Side-chain replacements in a nanobody designed against a nucleoid-associated protein

The target was the nucleoid-associated protein A2Z20_12205 from Bdellovibrionales.

Target sequence: MKNFGGGGLHKLMQQANQMQNKMKKVKEELNEKEFEAGAGGDAVKVRINGAMKILSVTIKPDVMTAGDIEMLQDLVLTATNEAIKIARETTEGEMSKITGGMNMPGLY

Starting nanobody, numbered sequentially and not by an antibody scheme: QVQLVESGGGLVQAGGSLRLSCAASGSIFNIFNMGWYRQAPGKQRELVAAIRSGGRLTYADSVKGRFTLSRDNAKNTVYLQMNSLKPEDTAVYYCNVFIDRHYWGQGTQVTVSS

Modelled complex:
């Protein structure tokens, strides 16, 4: 690495500041985005936002026609985990584009 | 469309054993529940045993220790081994699978004589 003098360090800090500002703006936008996942052919659907807040759970009546509450619990668990996965992967994917794949814990 | 074909019911003396089979055909992806329900005359249908999507087995309290549920994934077949049968186990036994809704078999009669 050449140019460790003031010019090289200054340029690295400028790039880090620009990246941090961009990540903050994108994070704010992602917090407002909504994601959805289902289980059992959408017999259960879960909506979540980028801030990881679950917004709704929708359950079709046929799920309970056999009176099996453990099956309902399994469907809700499955749809919820898938919704979290989609939201997390999308938000982390957008942040990764900004960092170029670098892991920067505690960003912002 | 999913079709379920049940077999193995019949008449048996108390203390005896039976093995029920349920073969599933058709589009059977993303199964969340497969198992057995029963309905005795004048009673509501009740869950007997089920395999959940994660492979965990569930049994009604009245059959725990006596009934064993198993699955042959290659044949899309679920088995219910019923041991130490009692007269109160007398019922029509129905196979069920949940994919996007409940699919039911035609039922097979199990009669346990005292």

All structures and outcomes below were computed predictions, and none was tested by experiment.

The first round made the replacement F32L in the binder's CDR1, and the predicted interaction with the target was essentially unaffected. Phe32 had rested on the target's helical residues Leu75 and Thr78. Leucine kept the contact with Leu75 and exchanged Thr78 for Gly40 in a loop, suggesting that an aliphatic side chain could also cover this patch. With no clear gain, the starting design was retained.

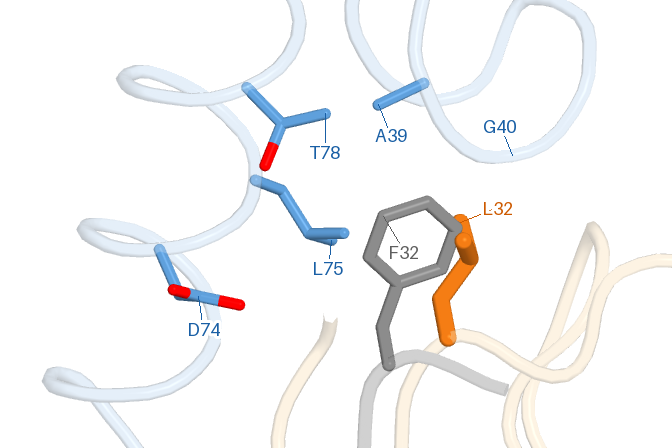
F32L is shown with the old side chain in gray, the new one in orange, and target residues including Gly40, Leu75 and Thr78 in blue. The close-ups each come from a single predicted structure, whose polar contacts are dashed; the description keeps to bonds found in a majority of the models.

With R56G+D100W, in CDR2 and CDR3 respectively, the modelled association deteriorated sharply. Arg56 had formed a salt bridge with the target's Glu70, while Asp100 had only grazed its Gly40, Gly41 and Ala43. The variant could not be placed on the target with confidence. Glycine removed a complementary charge and tryptophan added considerable bulk, but their effects could not be separated, and both were discarded.

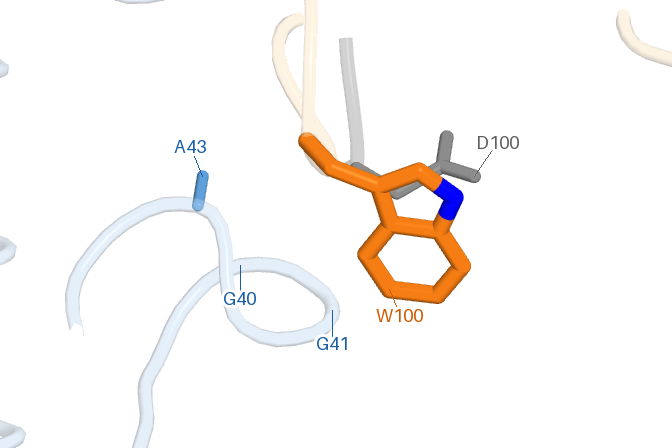
D100W is shown near the target's Gly40, Gly41 and Ala43, with the variant laid onto the earlier design's pose.

The CDR1 replacement I31V was compared with the starting design, and its predicted binding was judged better. Neither isoleucine nor the smaller valine made a lasting contact with the target, and elsewhere the binder's Arg56 lost its salt bridge to Glu70. The contacts therefore did not explain the gain. I31V was carried forward in what became the best design so far.

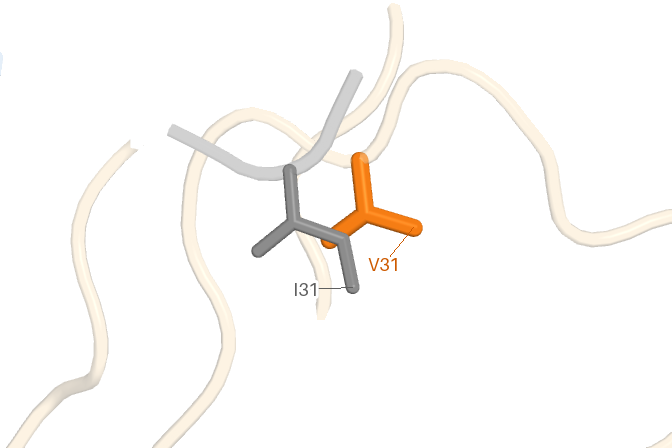
I31V is shown with no target residue close enough to be drawn.

F32L+F98L, in CDR1 and CDR3, was predicted to lower affinity greatly. In the best design so far, Phe32 lay against the target's Met71, Asp74, Leu75 and Thr78, and Phe98 against a nonpolar patch formed by Ala43, Val63, Met71 and Leu75. With both rings replaced, no reliable pose emerged. The earlier tolerance of F32L cast suspicion on F98L, although that test had used a different background and the losses might have compounded each other. Both phenylalanines stayed.

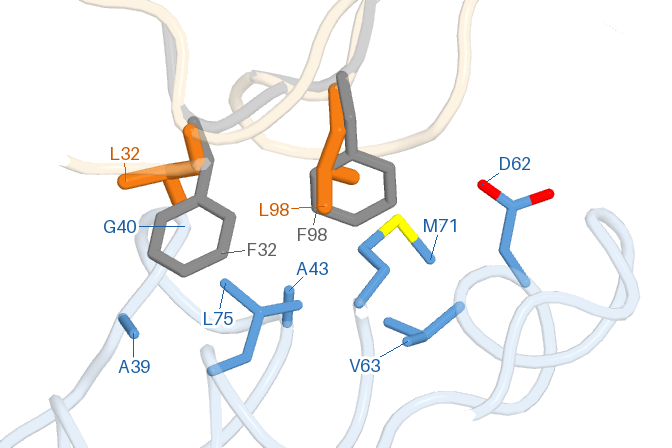
F32L+F98L is shown with target residues including Gly40, Ala43, Val63, Met71 and Leu75.

For R56T in CDR2, computed binding fell far below that of the best design so far. Arg56 had been paired with the target's Asp74, and the threonine variant found no dependable docking position. Threonine is polar but short and uncharged, so the result suggested that this acidic surface called for the reach and positive charge of arginine. The earlier glycine variant was consistent with that reading, and Arg56 was kept.

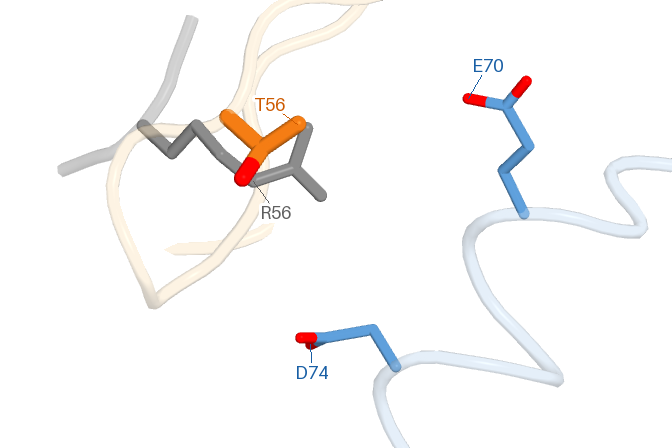
R56T is shown beside the target's Glu70 and Asp74.

Under R52Y+D100F, in CDR2 and CDR3, the predicted interaction was strongly disfavoured. Arg52 had made salt bridges with the target's Asp68, Glu70 and Asp74 and had leaned on Met71, whereas Tyr52 held no consistent contact. Asp100 had only brushed Gly40 and Ala43, while Phe100 lay against the target's Asp74 and Leu77 in a different pose. Losing the charged anchor may have let the binder shift, though the new ring could also have drawn it away. Neither replacement was adopted.

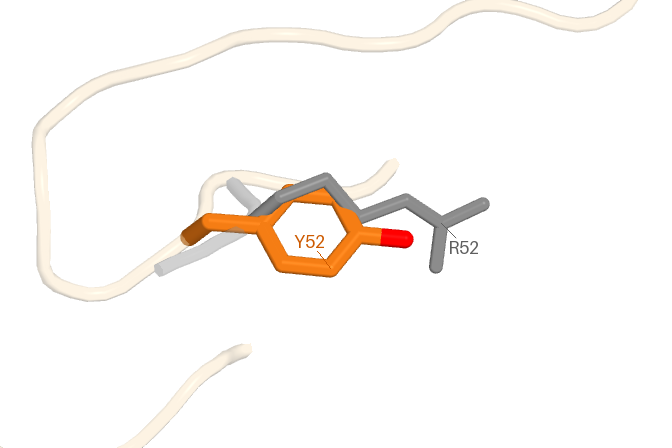
R52Y is shown with the old binder laid onto the new pose and no target residue near enough to be drawn.

With R52L+T58V, both in CDR2, the modelled association again deteriorated sharply. Arg52 had engaged the target's acidic cluster and Thr58 had hydrogen-bonded to Glu70, but the variant yielded no trustworthy complex. Valine resembles threonine in shape yet lacks its hydroxyl, and leucine carries no charge. Together they probably left the target's carboxylates without suitable partners, and the pair was set aside.

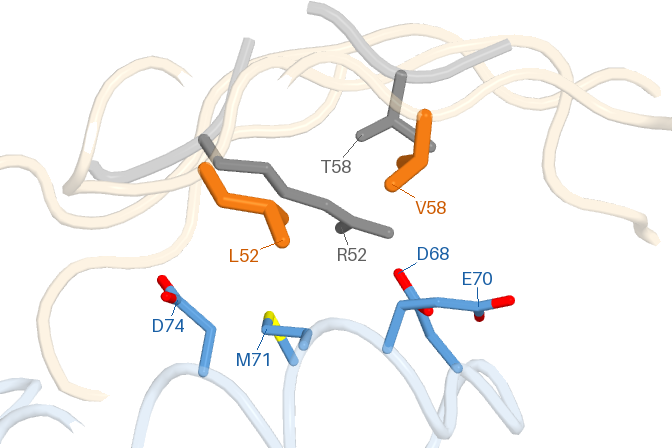
R52L+T58V is shown with the target's Asp68, Glu70, Met71 and Asp74.

F98H in CDR3 was weighed against the best design so far, and its predicted binding was judged far worse. Phe98 had covered the target's Ala43, Val63, Met71 and Leu75, while histidine left the pose uncertain. Imidazole is aromatic, but it is smaller than a phenyl ring and its nitrogens need hydrogen-bonding partners, which these side chains could not supply. Aromatic character alone appeared insufficient, and Phe98 remained.

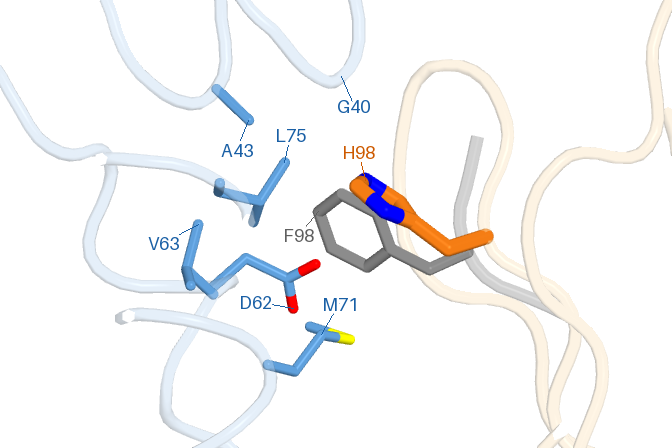
F98H is shown near the target's Ala43, Val63, Met71 and Leu75, with the variant laid onto the earlier design's pose.

S53R in CDR2 was predicted to lower affinity. Ser53 had made no persistent contact, whereas arginine lay against the target's Asp74, formed a salt bridge with it and hydrogen-bonded to Thr78. The binder's Arg56 also regained Glu70. However, Phe32 lost its packing on Met71, Asp74 and Thr78. The new arginine seemed to compete for surface that the ring had occupied, at a cost the added polar contacts did not repay, so serine was retained.

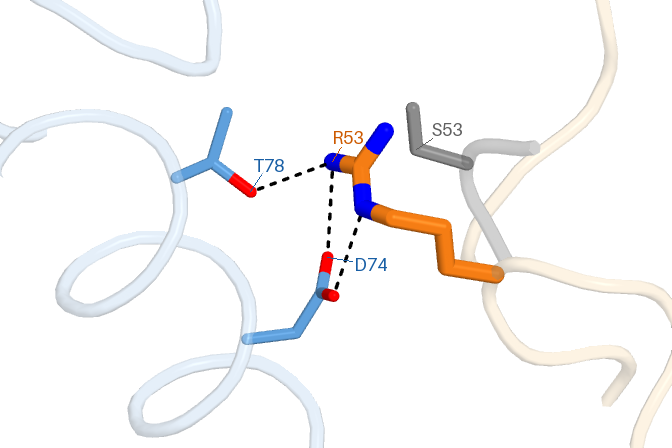
S53R is shown beside the target's Asp74 and Thr78.

For T58E+F98W, in CDR2 and CDR3, computed binding deteriorated relative to the best design so far. Glu58 replaced the hydrogen bond to the target's Glu70 with a close approach of like charges. Trp98 kept Ala43, Val63 and Met71, reached Asp62 and hydrogen-bonded to the backbone of Gly40, but gave up Leu75. Elsewhere, the binder's Phe32 exchanged Met71 for Gly40, Ser53 bonded to Asp74, and His102 gained packing on Val63. Repulsion and a poorer fit of the larger ring were both plausible causes, and neither replacement was kept.

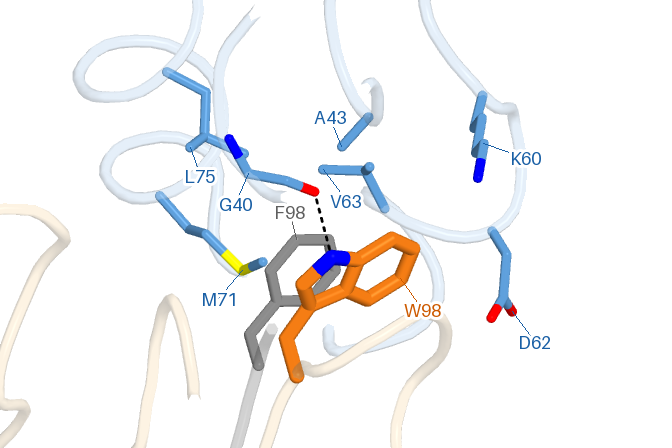
F98W is shown among target residues including Gly40, Ala43, Asp62, Val63, Met71 and Leu75.

Under H102S in CDR3, the predicted interaction was heavily disfavoured. His102 had packed against the target's Asp62, Ala66 and Met71, hydrogen-bonded to the backbone of Val63, and used its own backbone to bond to Asp62. Serine preserved only that last interaction, and the binder's Arg52 also slipped off Met71. The small side chain apparently could not fill the space the ring had occupied, so histidine stayed.

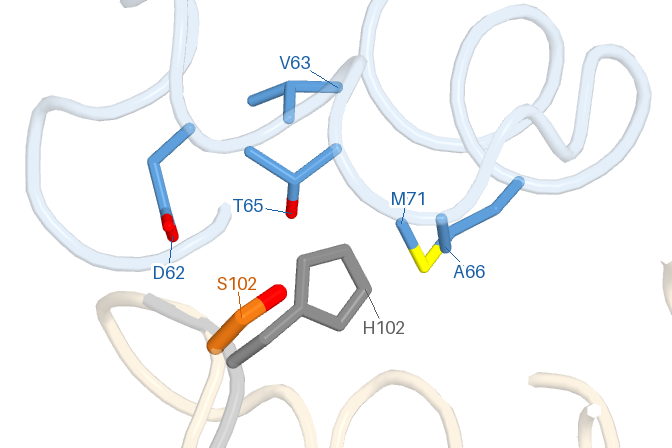
H102S is shown with the target's Asp62, Val63, Thr65, Ala66 and Met71.

With R52H in CDR2, the modelled association weakened greatly. Histidine touched the target's Glu70 and Met71 but reproduced none of arginine's salt bridges to Asp68, Glu70 and Asp74. The binder's framework residue Tyr37 also lost its packing on Asp68, although Arg56 picked up Glu70. Histidine is shorter and mostly uncharged at neutral pH, and this single replacement supported the inference that position 52 needed a long, positive side chain. Arg52 was retained.

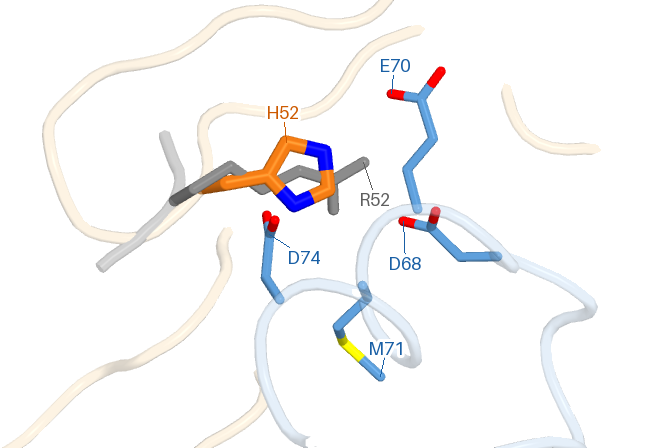
R52H is shown with the target's Asp68, Glu70, Met71 and Asp74.

F98M in CDR3 was assessed next, and its predicted binding was judged worse than that of the best design so far. Methionine kept the contacts with the target's Ala43, Val63 and Met71 but not with Leu75. The binder's Ser53 gained hydrogen bonds to Asp74 and Thr78, while Phe32 lost Met71 and Arg56 lost Asp74. Taken with the leucine, histidine and tryptophan variants, this suggested that the patch suited the particular size and flat, nonpolar shape of phenylalanine, which was kept.

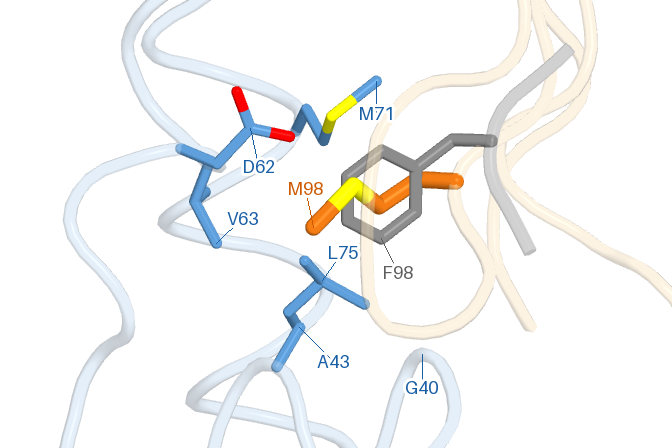
F98M is shown among target residues including Ala43, Val63, Met71 and Leu75.

F29S+T58S, in CDR1 and CDR2, was predicted to enhance affinity. Position 29 made no stable contact with the target as either phenylalanine or serine. Ser58 preserved threonine's hydrogen bond to the target's Glu70, indicating that the methyl group was not needed for it. The binder's Arg56 gained a salt bridge with Glu70, while Arg52 lost its packing on Met71. Closer engagement of Glu70 may have helped, but neither replacement could be credited alone. Both joined I31V in the best design so far.

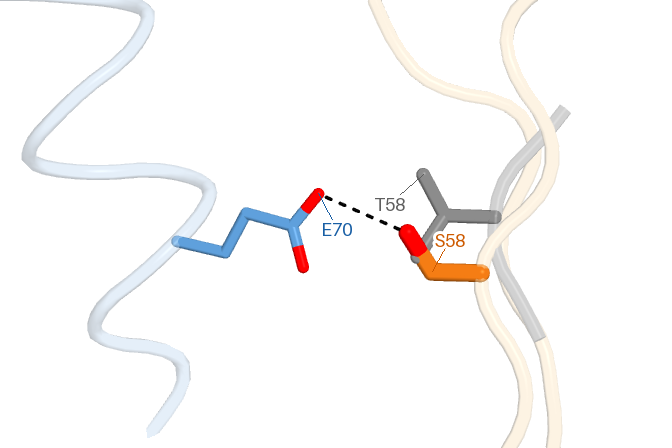
T58S is shown beside the target's Glu70.

For H102N in CDR3, computed binding dropped steeply relative to that new design. Asparagine maintained histidine's backbone-mediated hydrogen bonds with the target's Asp62 and added side-chain bonds to Asp62 and Thr65. It lost the packing against Asp62, Ala66 and Met71, however, and the binder's Phe32 also left Met71. As with serine, hydrogen bonding seemed unable to substitute for the surface covered by the ring, and His102 was retained.

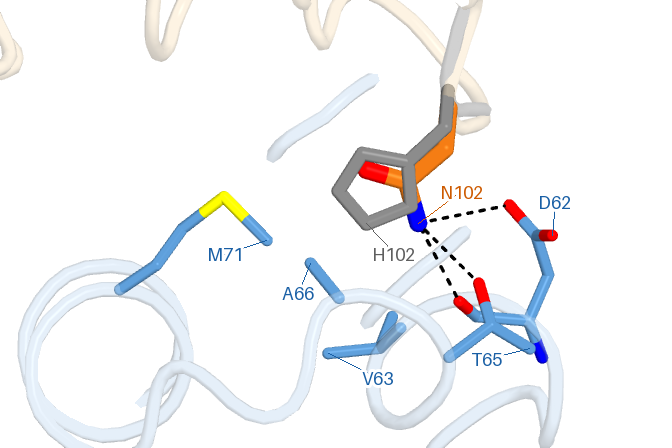
H102N is shown with the target's Asp62, Val63, Thr65, Ala66 and Met71.

Under R52S in CDR2, the predicted interaction was strongly disfavoured. Arg52 had bridged to the target's Asp68 and Glu70 and lain against Glu70, whereas serine made only a glancing contact with Asp74. Like tyrosine, leucine and histidine before it, serine offered no dependable positive charge, the likeliest common reason that all these variants fared poorly. It was not adopted.

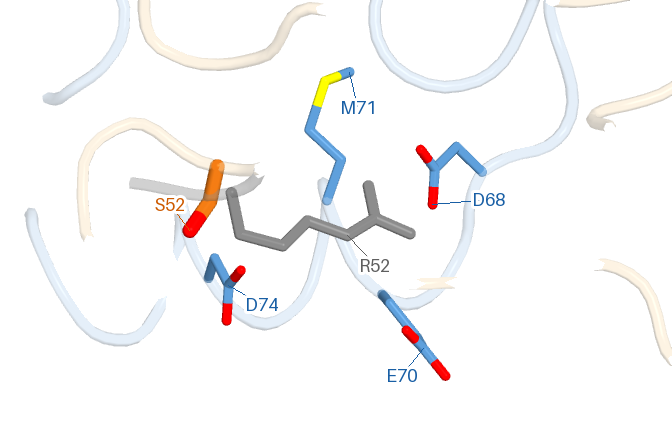
R52S is shown with the target's Asp68, Glu70, Met71 and Asp74.

The best design overall carried F29S+I31V+T58S. Its predicted binding was far better than that of the starting nanobody, although confidence in the modelled interface was only moderate.

Final nanobody: QVQLVESGGGLVQAGGSLRLSCAASGSISNVFNMGWYRQAPGKQRELVAAIRSGGRLSYADSVKGRFTLSRDNAKNTVYLQMNSLKPEDTAVYYCNVFIDRHYWGQGTQVTVSS

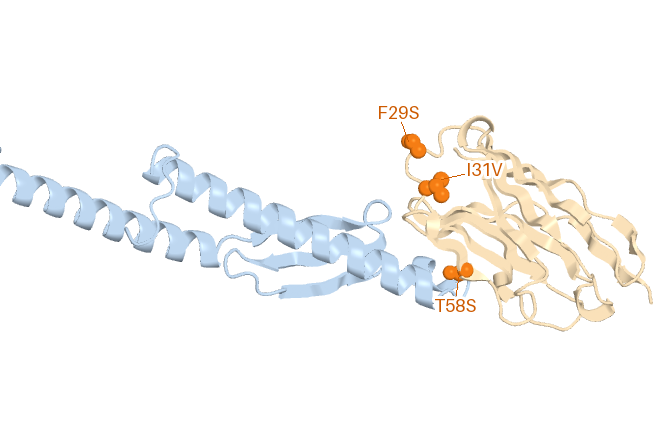
The whole final complex is shown with the target in pale blue, the binder in pale orange, and the side chains that differ from the start as orange spheres.

Overall, the predictions favoured a binder that paired nonpolar packing with positive charge. Binder position 98 was best served by phenylalanine against the target's Ala43, Val63, Met71 and Leu75. Position 32 covered the adjoining helical surface with phenylalanine, though leucine was tolerated in the starting design, and position 102 favoured a histidine ring against Asp62, Ala66 and Met71. The target's acidic Asp68, Glu70 and Asp74 called for arginines at binder positions 52 and 56, with a small hydroxyl side chain at 58. The binder's Asn33 rested on Met71, its framework Tyr37 and Trp104 on Ala66, and its Arg45 bonded to the backbone of Thr65, but none of these was varied.

The predictions argued against removing either CDR2 arginine, replacing the rings at 98 or 102, or crowding Phe32 with an arginine at 53. Bulky aromatics at 100 and valine or glutamate at 58 also appeared in poorer designs, though only alongside other replacements. The predicted gains came from variants with smaller side chains at positions 29, 31 and 58 that left the main anchoring residues in place.